Designing a minibinder against an EthD domain-containing protein

The binder covers a mostly helical surface of an EthD domain-containing protein from leotiomyceta, where nonpolar side chains lie among charged and polar ones.

Target sequence: MESQQLLALTICGYKKSDISEEDYRHYMTKVHAPLVAGLMEKYGFVSWNMTHNTSATRPEMAKLYDPQFANVADYDAIVQIVFKDVDDFVRMKADPHFMKSVTPDHEKFADTKRSKYVTHLREE

Starting binder, 76 residues: QTILERVQELSPSLAALVDRLRNQPSQDNFDAAQDFALAYQREVQKVDEFSEEDEEVIKDVMLEYYRAQGDYRAAQ

The predicted pose of the binder on its target:
Amino acid sequence: MESQQLLALTICGYKKSDISEEDYRHYMTKVHAPLVAGLMEKYGFVSWNMTHNTSATRPEMAKLYDPQFANVADYDAIVQIVFKDVDDFVRMKADPHFMKSVTPDHEKFADTKRSKYVTHLREE
Amino acid sequence: QTILERVQELSPSLAALVDRLRNQPSQDNFDAAQDFALAYQREVQKVDEFSEEDEEVIKDVMLEYYRAQGDYRAAQ
């Protein structure tokens, strides 16, 4: 049986300027992610993960300094969502529950006009 | 007229715009479908409760819209 090539959507995001990093992390982990989790299960997503860049962890990057690492990214959070086909995400996005609950919720915590997105191959 | 009744009335109009975009791909048809889909989505977001039947109609038309929109953009 051939292994299936997986895709990932990587979302590199920034918090809204008028909320604390603590509130941003809390909202994303305890409010927003639960809104979306059931829908991702319904539409057969493979996995997802979330990482945060905080005032406590940014100095850790400085400890790794090397001229090779000079171009340090400043995203507040990275979310990676893994699926077999982009159509899985399209089907989820078309669900009225996603449209009603998830789509407008991004404005509560994210500076969406700064976000960067890439769909790319997931290497095993 | 309730918000749900307005959505039900708009669904076939969006479907027709999606069909037109598929049959005659053009920037004008893409823009028309997009403008209508955004307005449609805004109305859907205002609905308090959906029946199962209404949910399926909304999902079907939005799915065909996203597929048509994506196909057009990928071909550009």

The binder meets this surface with its second and third helices and the loop between them. All structures and outcomes here come from computation, not from an assay. Each mutant is made from the running best, initially the starting binder, and compared with it.

1. Problem: Would skipping glutamate 55 to tryptophan mean missing a better predicted binder? Solution: No, predicted binding declines sharply. On the binder's third helix, Glu55 rests against target Pro96 and His97 and hydrogen-bonds to the histidine. The mutant cannot be placed reliably on the target, so its contacts are unknown, but a bulky ring may be a poor substitute for that polar link. The starting binder remains the running best.

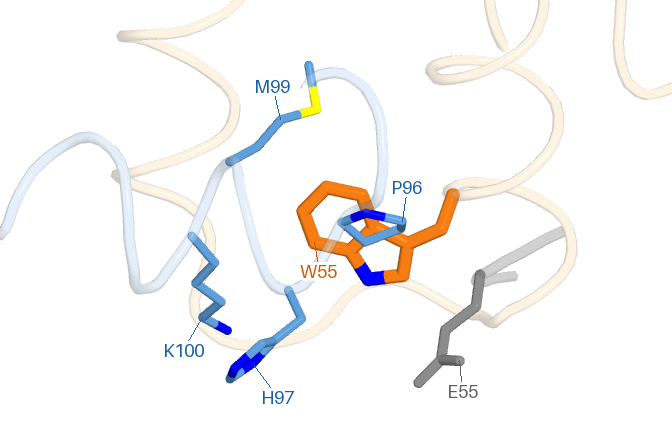
Glutamate 55 to tryptophan, with the old side chain gray, the new one orange, and target Pro96, His97, Met99 and Lys100 blue. Dashes in these pictures mark polar contacts in a single prediction; the text counts only contacts that most of the models share.

2. Problem: Do isoleucine 58 to valine, methionine 62 to valine and leucine 63 to glutamate together favor binding or disfavor it? Solution: They strongly disfavor it in the prediction and are discarded. Both smaller third-helix residues keep their target partners, but binder Glu63 loses target Val90 while retaining Arg91. Binder Glu55 stops packing against target His97 and nears the like-charged Asp95, although binder Lys59 gains a hydrogen bond to target Tyr43. Thinner nonpolar packing may be responsible, but no mutation can be singled out.

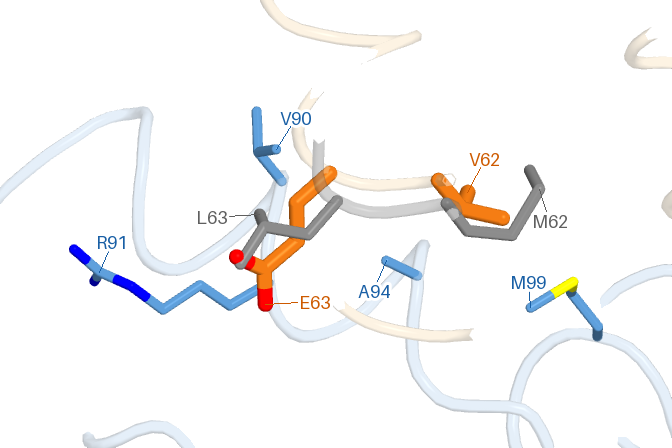
Leucine 63 to glutamate and methionine 62 to valine, beside target Val90, Arg91, Ala94 and Met99.

3. Problem: Does glutamine 45 to tryptophan push predicted affinity up or down? Solution: Down, so glutamine stays. Both residues, on the binder's second helix, hydrogen-bond to the backbone of target Met99, and tryptophan adds packing against Met99 and Pro104. These contacts do not explain the decline.

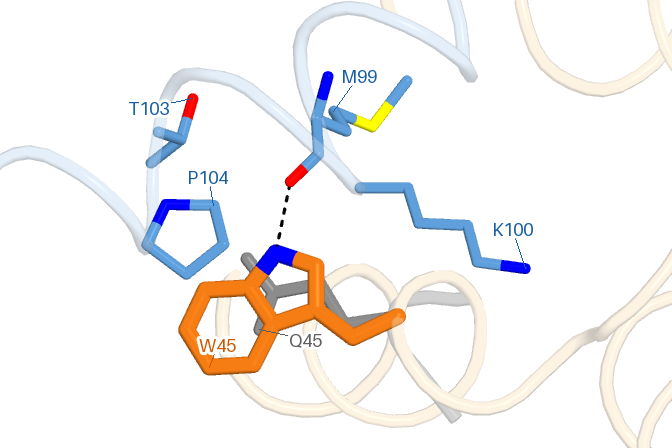
Glutamine 45 to tryptophan, near target Met99, Lys100, Thr103 and Pro104.

4. Problem: Is valine 44 to leucine tolerated without loss of predicted affinity? Solution: No, predicted affinity is lost, and valine stays. This second-helix valine touches target Met99, and leucine reaches Pro96 as well. The backbone of binder Gln45 also gains a hydrogen bond to target Lys100, and binder Phe50 meets target His97. The added contacts leave the loss unexplained.

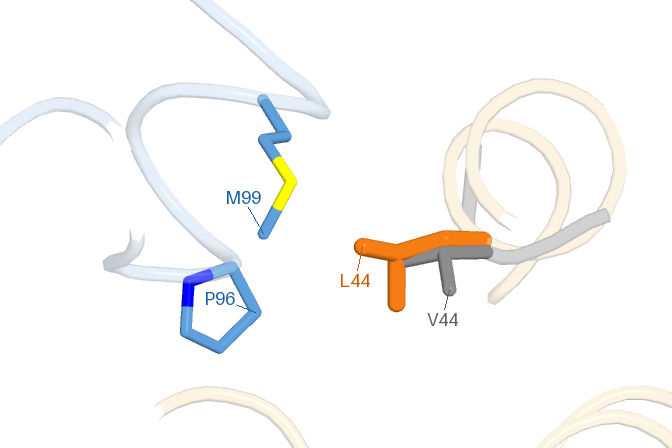
Valine 44 to leucine, beside target Pro96 and Met99.

5. Problem: After glutamine 41 to isoleucine, does the binder attach to the target better than before? Solution: Yes, it is predicted to attach better. Old and new side chains both lie against target Met99 from the binder's second helix. A branched hydrocarbon plausibly suits that nonpolar methionine better than a polar amide does. This mutant becomes the running best.

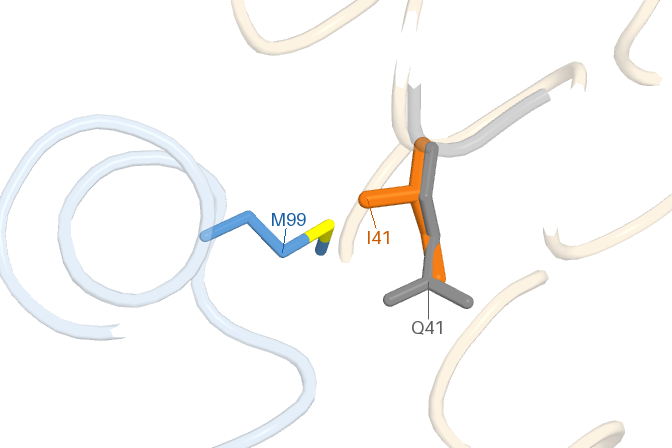
Glutamine 41 to isoleucine, beside target Met99.

6. Problem: Would skipping the combination of valine 7 to phenylalanine, alanine 37 to glycine and lysine 59 to glutamine mean missing a better predicted binder? Solution: Yes, predicted binding improves, and all three are carried forward. Binder positions 7 and 37, in the first and second helices, make no lasting target contact. On the third helix, Gln59 keeps lysine's hydrogen bond to target Tyr43 and its packing with Ala94 and Asp95. It also bonds to the backbone of target Arg91 and removes a positive charge near Lys42, while binder Phe50 gains contact with target Lys100. Less repulsion and an added bond are plausible causes, though glutamine's share is not isolated.

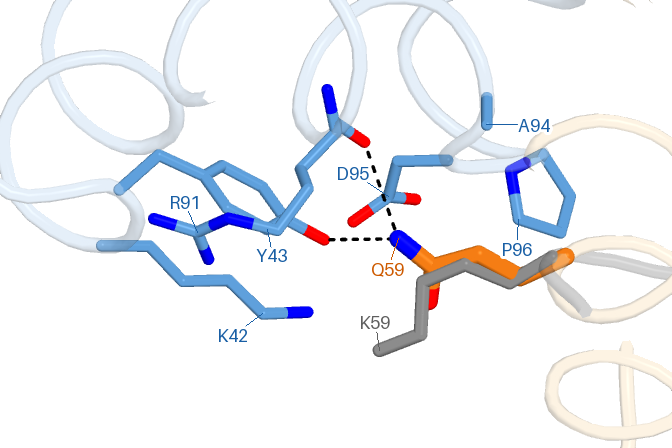
Lysine 59 to glutamine, among target Lys42, Tyr43, Arg91, Ala94 and Asp95.

7. Problem: Is binding favored or disfavored by glutamine 45 to methionine, glutamine 59 to phenylalanine and tyrosine 66 to phenylalanine? Solution: Neither, the prediction suggests, and the running best stands. Binder Met45 gives up the bond to target Met99 and touches Pro104. Binder Phe59 replaces hydrogen bonds with packing against target Tyr43 and Arg91, and third-helix Phe66 keeps tyrosine's contacts with target Lys93 and Ala94. New packing may offset the lost bonds.

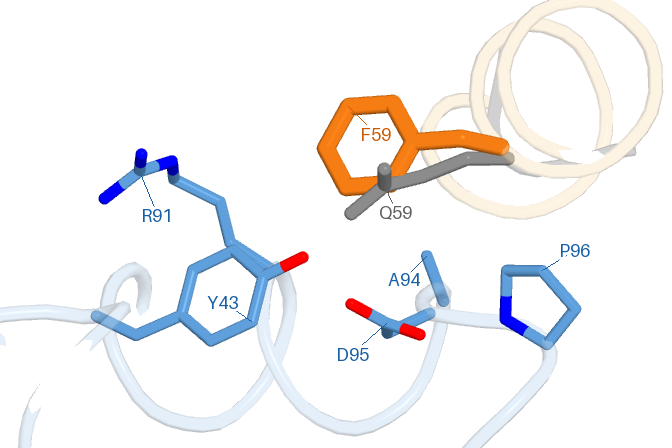
Glutamine 59 to phenylalanine, near target Tyr43, Arg91 and Ala94.

8. Problem: Which way do glutamine 45 to aspartate, valine 47 to isoleucine and phenylalanine 50 to tyrosine push predicted affinity? Solution: Far down, and none is kept. Binder Asp45 lacks the bond to target Met99, perhaps being too short and lacking an amide. In the binder's loop, Ile47 retains its backbone bond to target Lys100, but Tyr50 loses target His97. Binder Val44 also parts from target Pro96. Any of these losses could contribute.

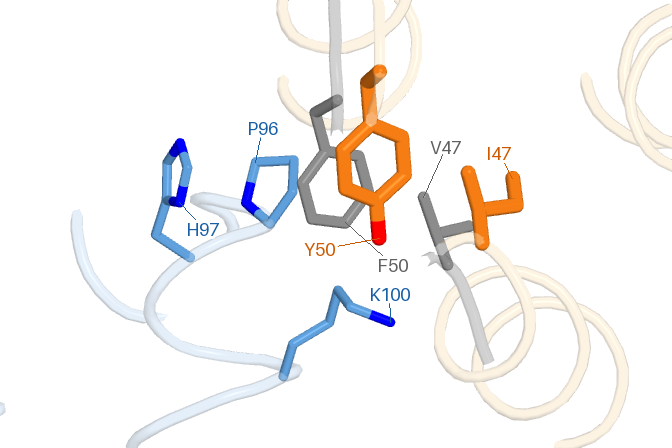
Phenylalanine 50 to tyrosine and valine 47 to isoleucine, with target Pro96, His97 and Lys100.

9. Problem: Are valine 44 to isoleucine, valine 47 to phenylalanine and phenylalanine 50 to histidine tolerated together? Solution: No, much predicted affinity is lost, and the running best stands. Binder Ile44 loses target Pro96, and binder His50 keeps only target Lys100, leaving Pro96 and His97. Binder Ile41 separates from target Met99. Backbone bonding to target Lys100 persists at binder position 47 and shifts from 45 to 48. Poorer coverage of the target's proline and methionine may explain the fall.

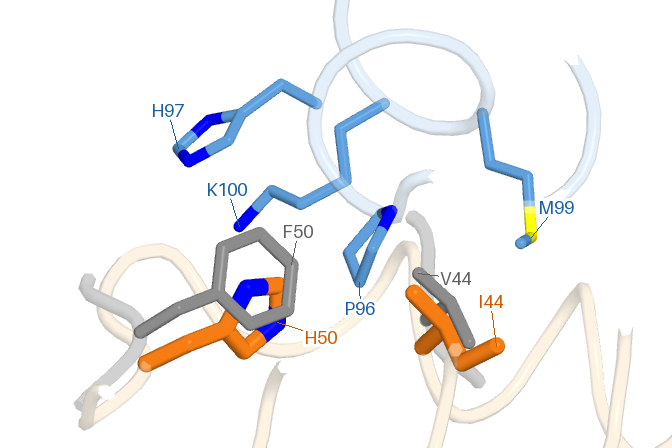
Valine 44 to isoleucine and phenylalanine 50 to histidine, with target Pro96, His97, Met99 and Lys100.

10. Problem: Does the binder attach better after valine 44 to isoleucine, valine 47 to isoleucine and aspartate 48 to glutamine? Solution: No, it is expected to attach less well, so none is adopted. Binder Ile44 still touches target Pro96 and Met99. In the binder's loop, Ile47 keeps its backbone bond to target Lys100, which position 48 only grazes either way. Binder Gln45 loses its backbone bond to that lysine, but otherwise the contacts offer little explanation.

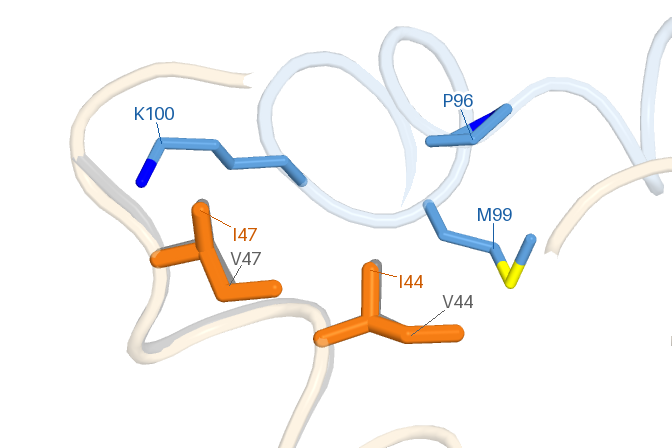
Valine 44 to isoleucine and valine 47 to isoleucine, near target Pro96, Met99 and Lys100.

11. Problem: Would passing over phenylalanine 50 to leucine, glutamate 55 to leucine and glutamine 59 to tryptophan mean missing a better predicted binder? Solution: No, predicted binding falls steeply, and the mutant is dropped. Binder Leu50 leaves target Pro96 and His97 and scarcely reaches Lys100. Binder Leu55 still touches target Pro96 but cannot hydrogen-bond to His97. Binder Trp59 packs broadly and keeps the bond to target Arg91, but loses the one to Tyr43. Lost loop packing and lost polar links may both matter.

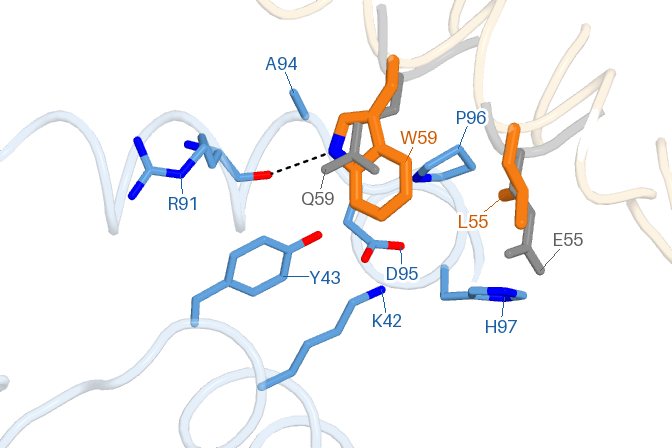
Glutamine 59 to tryptophan and glutamate 55 to leucine, among target Tyr43, Arg91, Pro96 and His97.

12. Problem: Do isoleucine 41 to glutamine, glutamine 45 to glutamate and glutamine 59 to lysine favor or disfavor binding? Solution: They disfavor it in the model and are not kept. Binder Gln41 only brushes target Met99, and binder Glu45 loses the bond to that residue's backbone. Binder Lys59 lacks the bonds to target Tyr43 and Arg91 and returns a positive charge near Lys42. The decline fits the reversal of two earlier mutations, though glutamate may contribute.

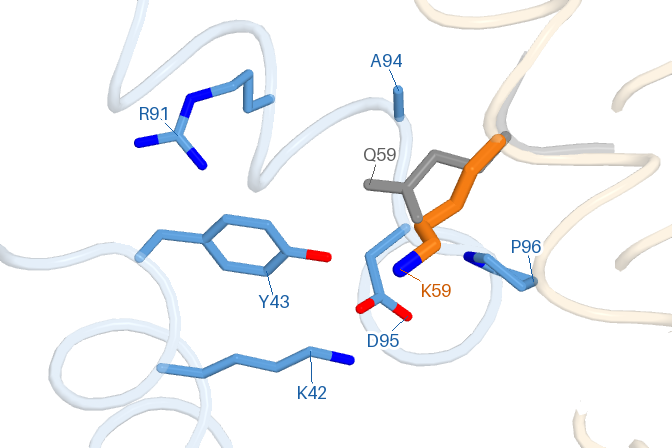
Glutamine 59 to lysine, among target Lys42, Tyr43, Arg91, Asp95 and Pro96.

13. Problem: Does leucine 63 to alanine move predicted affinity up or down? Solution: In neither direction, it seems, and leucine stays. This third-helix leucine lies against target Val90 and Arg91, whereas alanine only skims Val90 and Ala94. Target Lys100 loses its contacts with binder Gln45 and Phe50 but gains a backbone bond from binder Asp48. Leucine's packing appears dispensable.

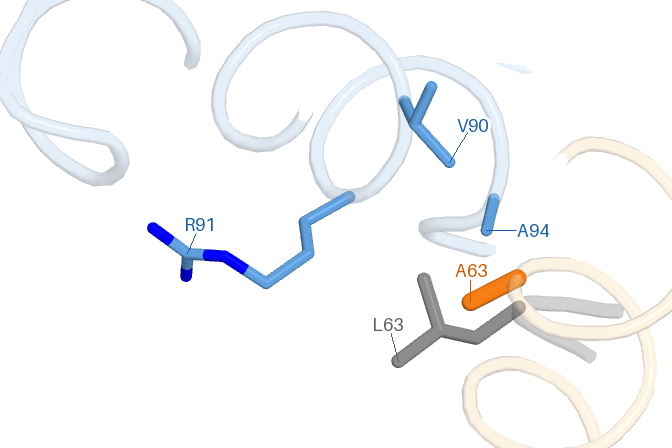
Leucine 63 to alanine, beside target Val90, Arg91 and Ala94.

14. Problem: Can the binder take valine 44 to isoleucine, glutamine 45 to phenylalanine and glutamate 55 to methionine without losing affinity? Solution: No, the predicted loss is large, and all are discarded. Binder Ile44 trades target Pro96 for Lys100. Binder Phe45 touches target Met99 and Lys100, and binder Met55 touches target Pro96 and His97, but the hydrogen bonds from both positions disappear. Packing seems unable to replace those bonds in this combination.

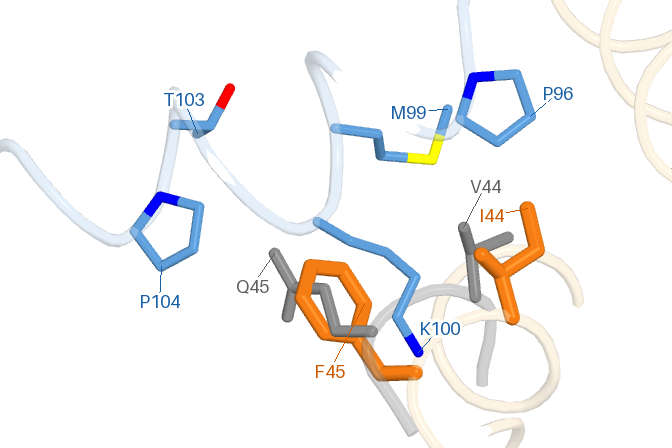
Glutamine 45 to phenylalanine and valine 44 to isoleucine, near target Pro96, Met99 and Lys100.

15. Problem: After isoleucine 41 to methionine, does the binder attach better? Solution: No, it is predicted to attach about as before, so isoleucine stays. Either side chain rests against target Met99, which suggests that nonpolar character matters more here than exact shape.

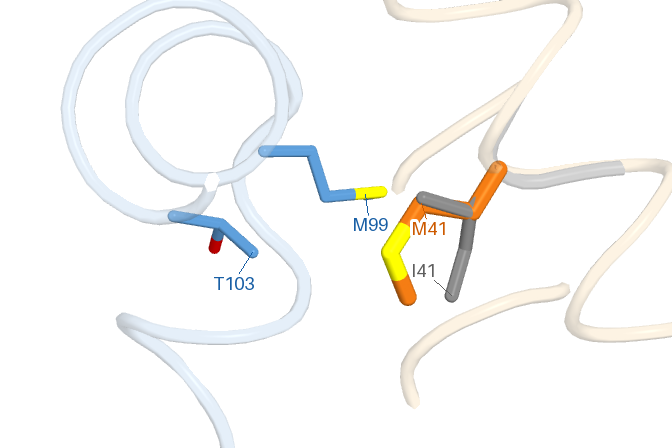
Isoleucine 41 to methionine, beside target Met99 and Thr103.

16. Problem: Would leaving out glutamine 59 to isoleucine mean missing a better predicted binder? Solution: No, predicted binding is far weaker, and glutamine stays. Binder Ile59 touches target Asp95 and Pro96 but loses Ala94 and the bonds to Tyr43 and Arg91. Binder Gln45 also loses its backbone bond to target Lys100. Phenylalanine at 59, tolerated in mutant 7, still reaches target Tyr43, Arg91 and Ala94, so the cost may come from losing the bonds without substitute packing.

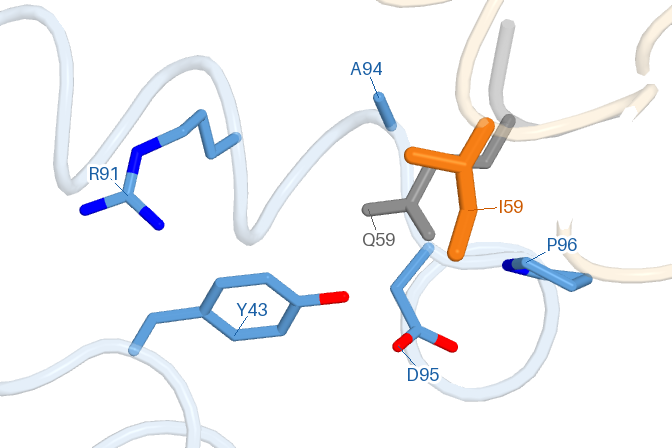
Glutamine 59 to isoleucine, among target Tyr43, Arg91, Ala94, Asp95 and Pro96.

17. Problem: Is binding favored or disfavored by isoleucine 41 to glutamine, glutamine 45 to glutamate and glutamine 59 to proline? Solution: It is heavily disfavored in the prediction, and the running best stands. Binder Gln41 still touches target Met99, but binder Glu45 no longer bonds to it. Binder Pro59 meets target Tyr43 and Arg91 without hydrogen bonds. Other third-helix residues lose contacts with target Lys93, Pro96 and Met99 and gain ones with Asp87 and Val90, suggesting that proline distorts or shifts the helix.

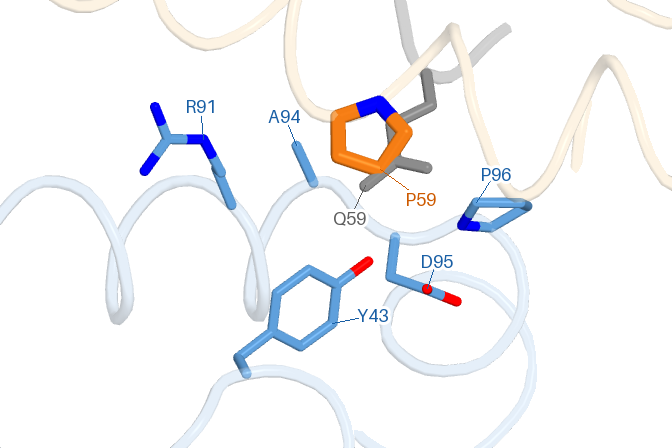
Glutamine 59 to proline, near target Tyr43, Arg91 and Ala94.

18. Problem: Which way does leucine 63 to tyrosine push predicted affinity? Solution: Neither way, apparently, so leucine stays. Tyrosine keeps the contacts with target Val90 and Arg91 and adds packing and a hydrogen bond with Asp87, while binder Arg67 reaches target Val90. As with alanine, the position seems insensitive to size.

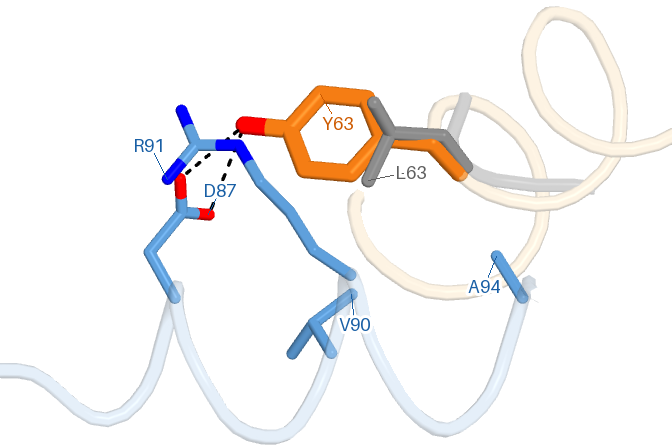
Leucine 63 to tyrosine, beside target Asp87, Val90, Arg91 and Ala94.

19. Problem: Is isoleucine 58 to tyrosine tolerated without loss of predicted affinity? Solution: No, predicted affinity drops, and isoleucine stays. From the third helix, tyrosine keeps isoleucine's contact with target Pro96 and, along with binder Gln45, gains packing against target Met99. However, binder Ile41 loses target Met99, binder Val44 loses target Pro96, and binder Glu55 loses its bond to target His97. The large ring probably crowds its neighbors.

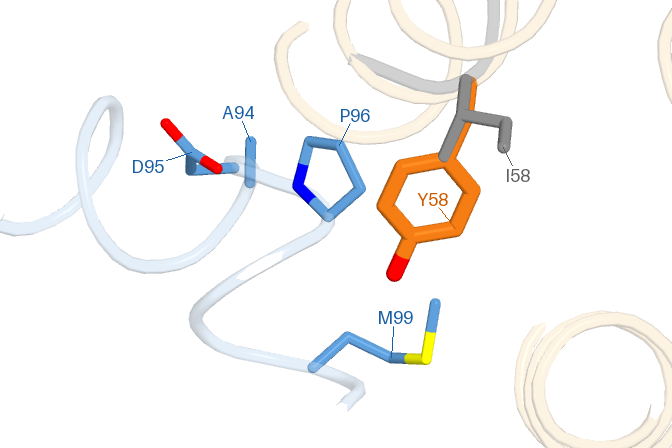
Isoleucine 58 to tyrosine, near target Ala94, Asp95, Pro96 and Met99.

The overall best is mutant 6, which carries valine 7 to phenylalanine, alanine 37 to glycine, glutamine 41 to isoleucine and lysine 59 to glutamine. It is predicted to bind better than the starting binder, with a confidently modelled interface.

Final binder: QTILERFQELSPSLAALVDRLRNQPSQDNFDAAQDFGLAYIREVQKVDEFSEEDEEVIQDVMLEYYRAQGDYRAAQ

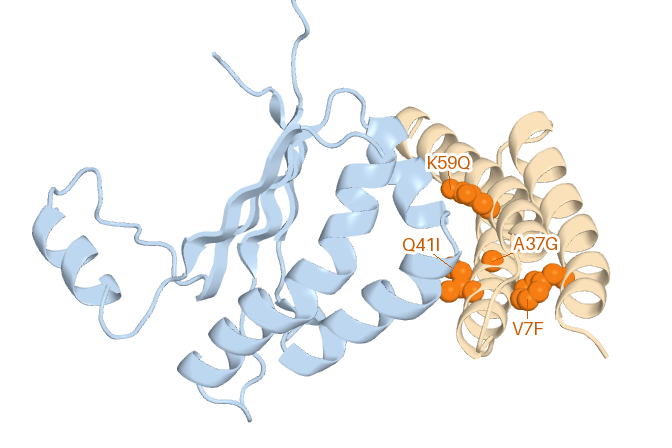
The final complex, with the target pale blue, the binder pale orange and side chains that differ from the start as orange spheres.

The predictions favor closely fitted nonpolar cover over target Ala94, Pro96 and Met99. The binder supplies it with isoleucine or methionine at 41, together with Val44, Phe50, Ile58 and Met62, although positions 50 and 62 are tested only in combinations.

Around that patch, they favor hydrogen bonds from binder Glu55 to target His97, from binder Gln59 to target Tyr43 and Arg91, from binder Gln45 to target Met99, and from the binder's loop backbone to target Lys100. Methionine at 45 and phenylalanine at 59 and 66 are tolerated together. Binder position 63 accepts alanine, leucine or tyrosine, while the salt bridge from binder Arg67 to target Asp87 goes untested.

The predictions argue against leucine at binder position 44, tryptophan at 45 or 55, tyrosine at 58 and isoleucine at 59. Less directly, combined mutations count against acidic residues at 45, replacements for Phe50, and proline or lysine at 59. Extra bulk that merely adds contacts brings no predicted gain on this surface.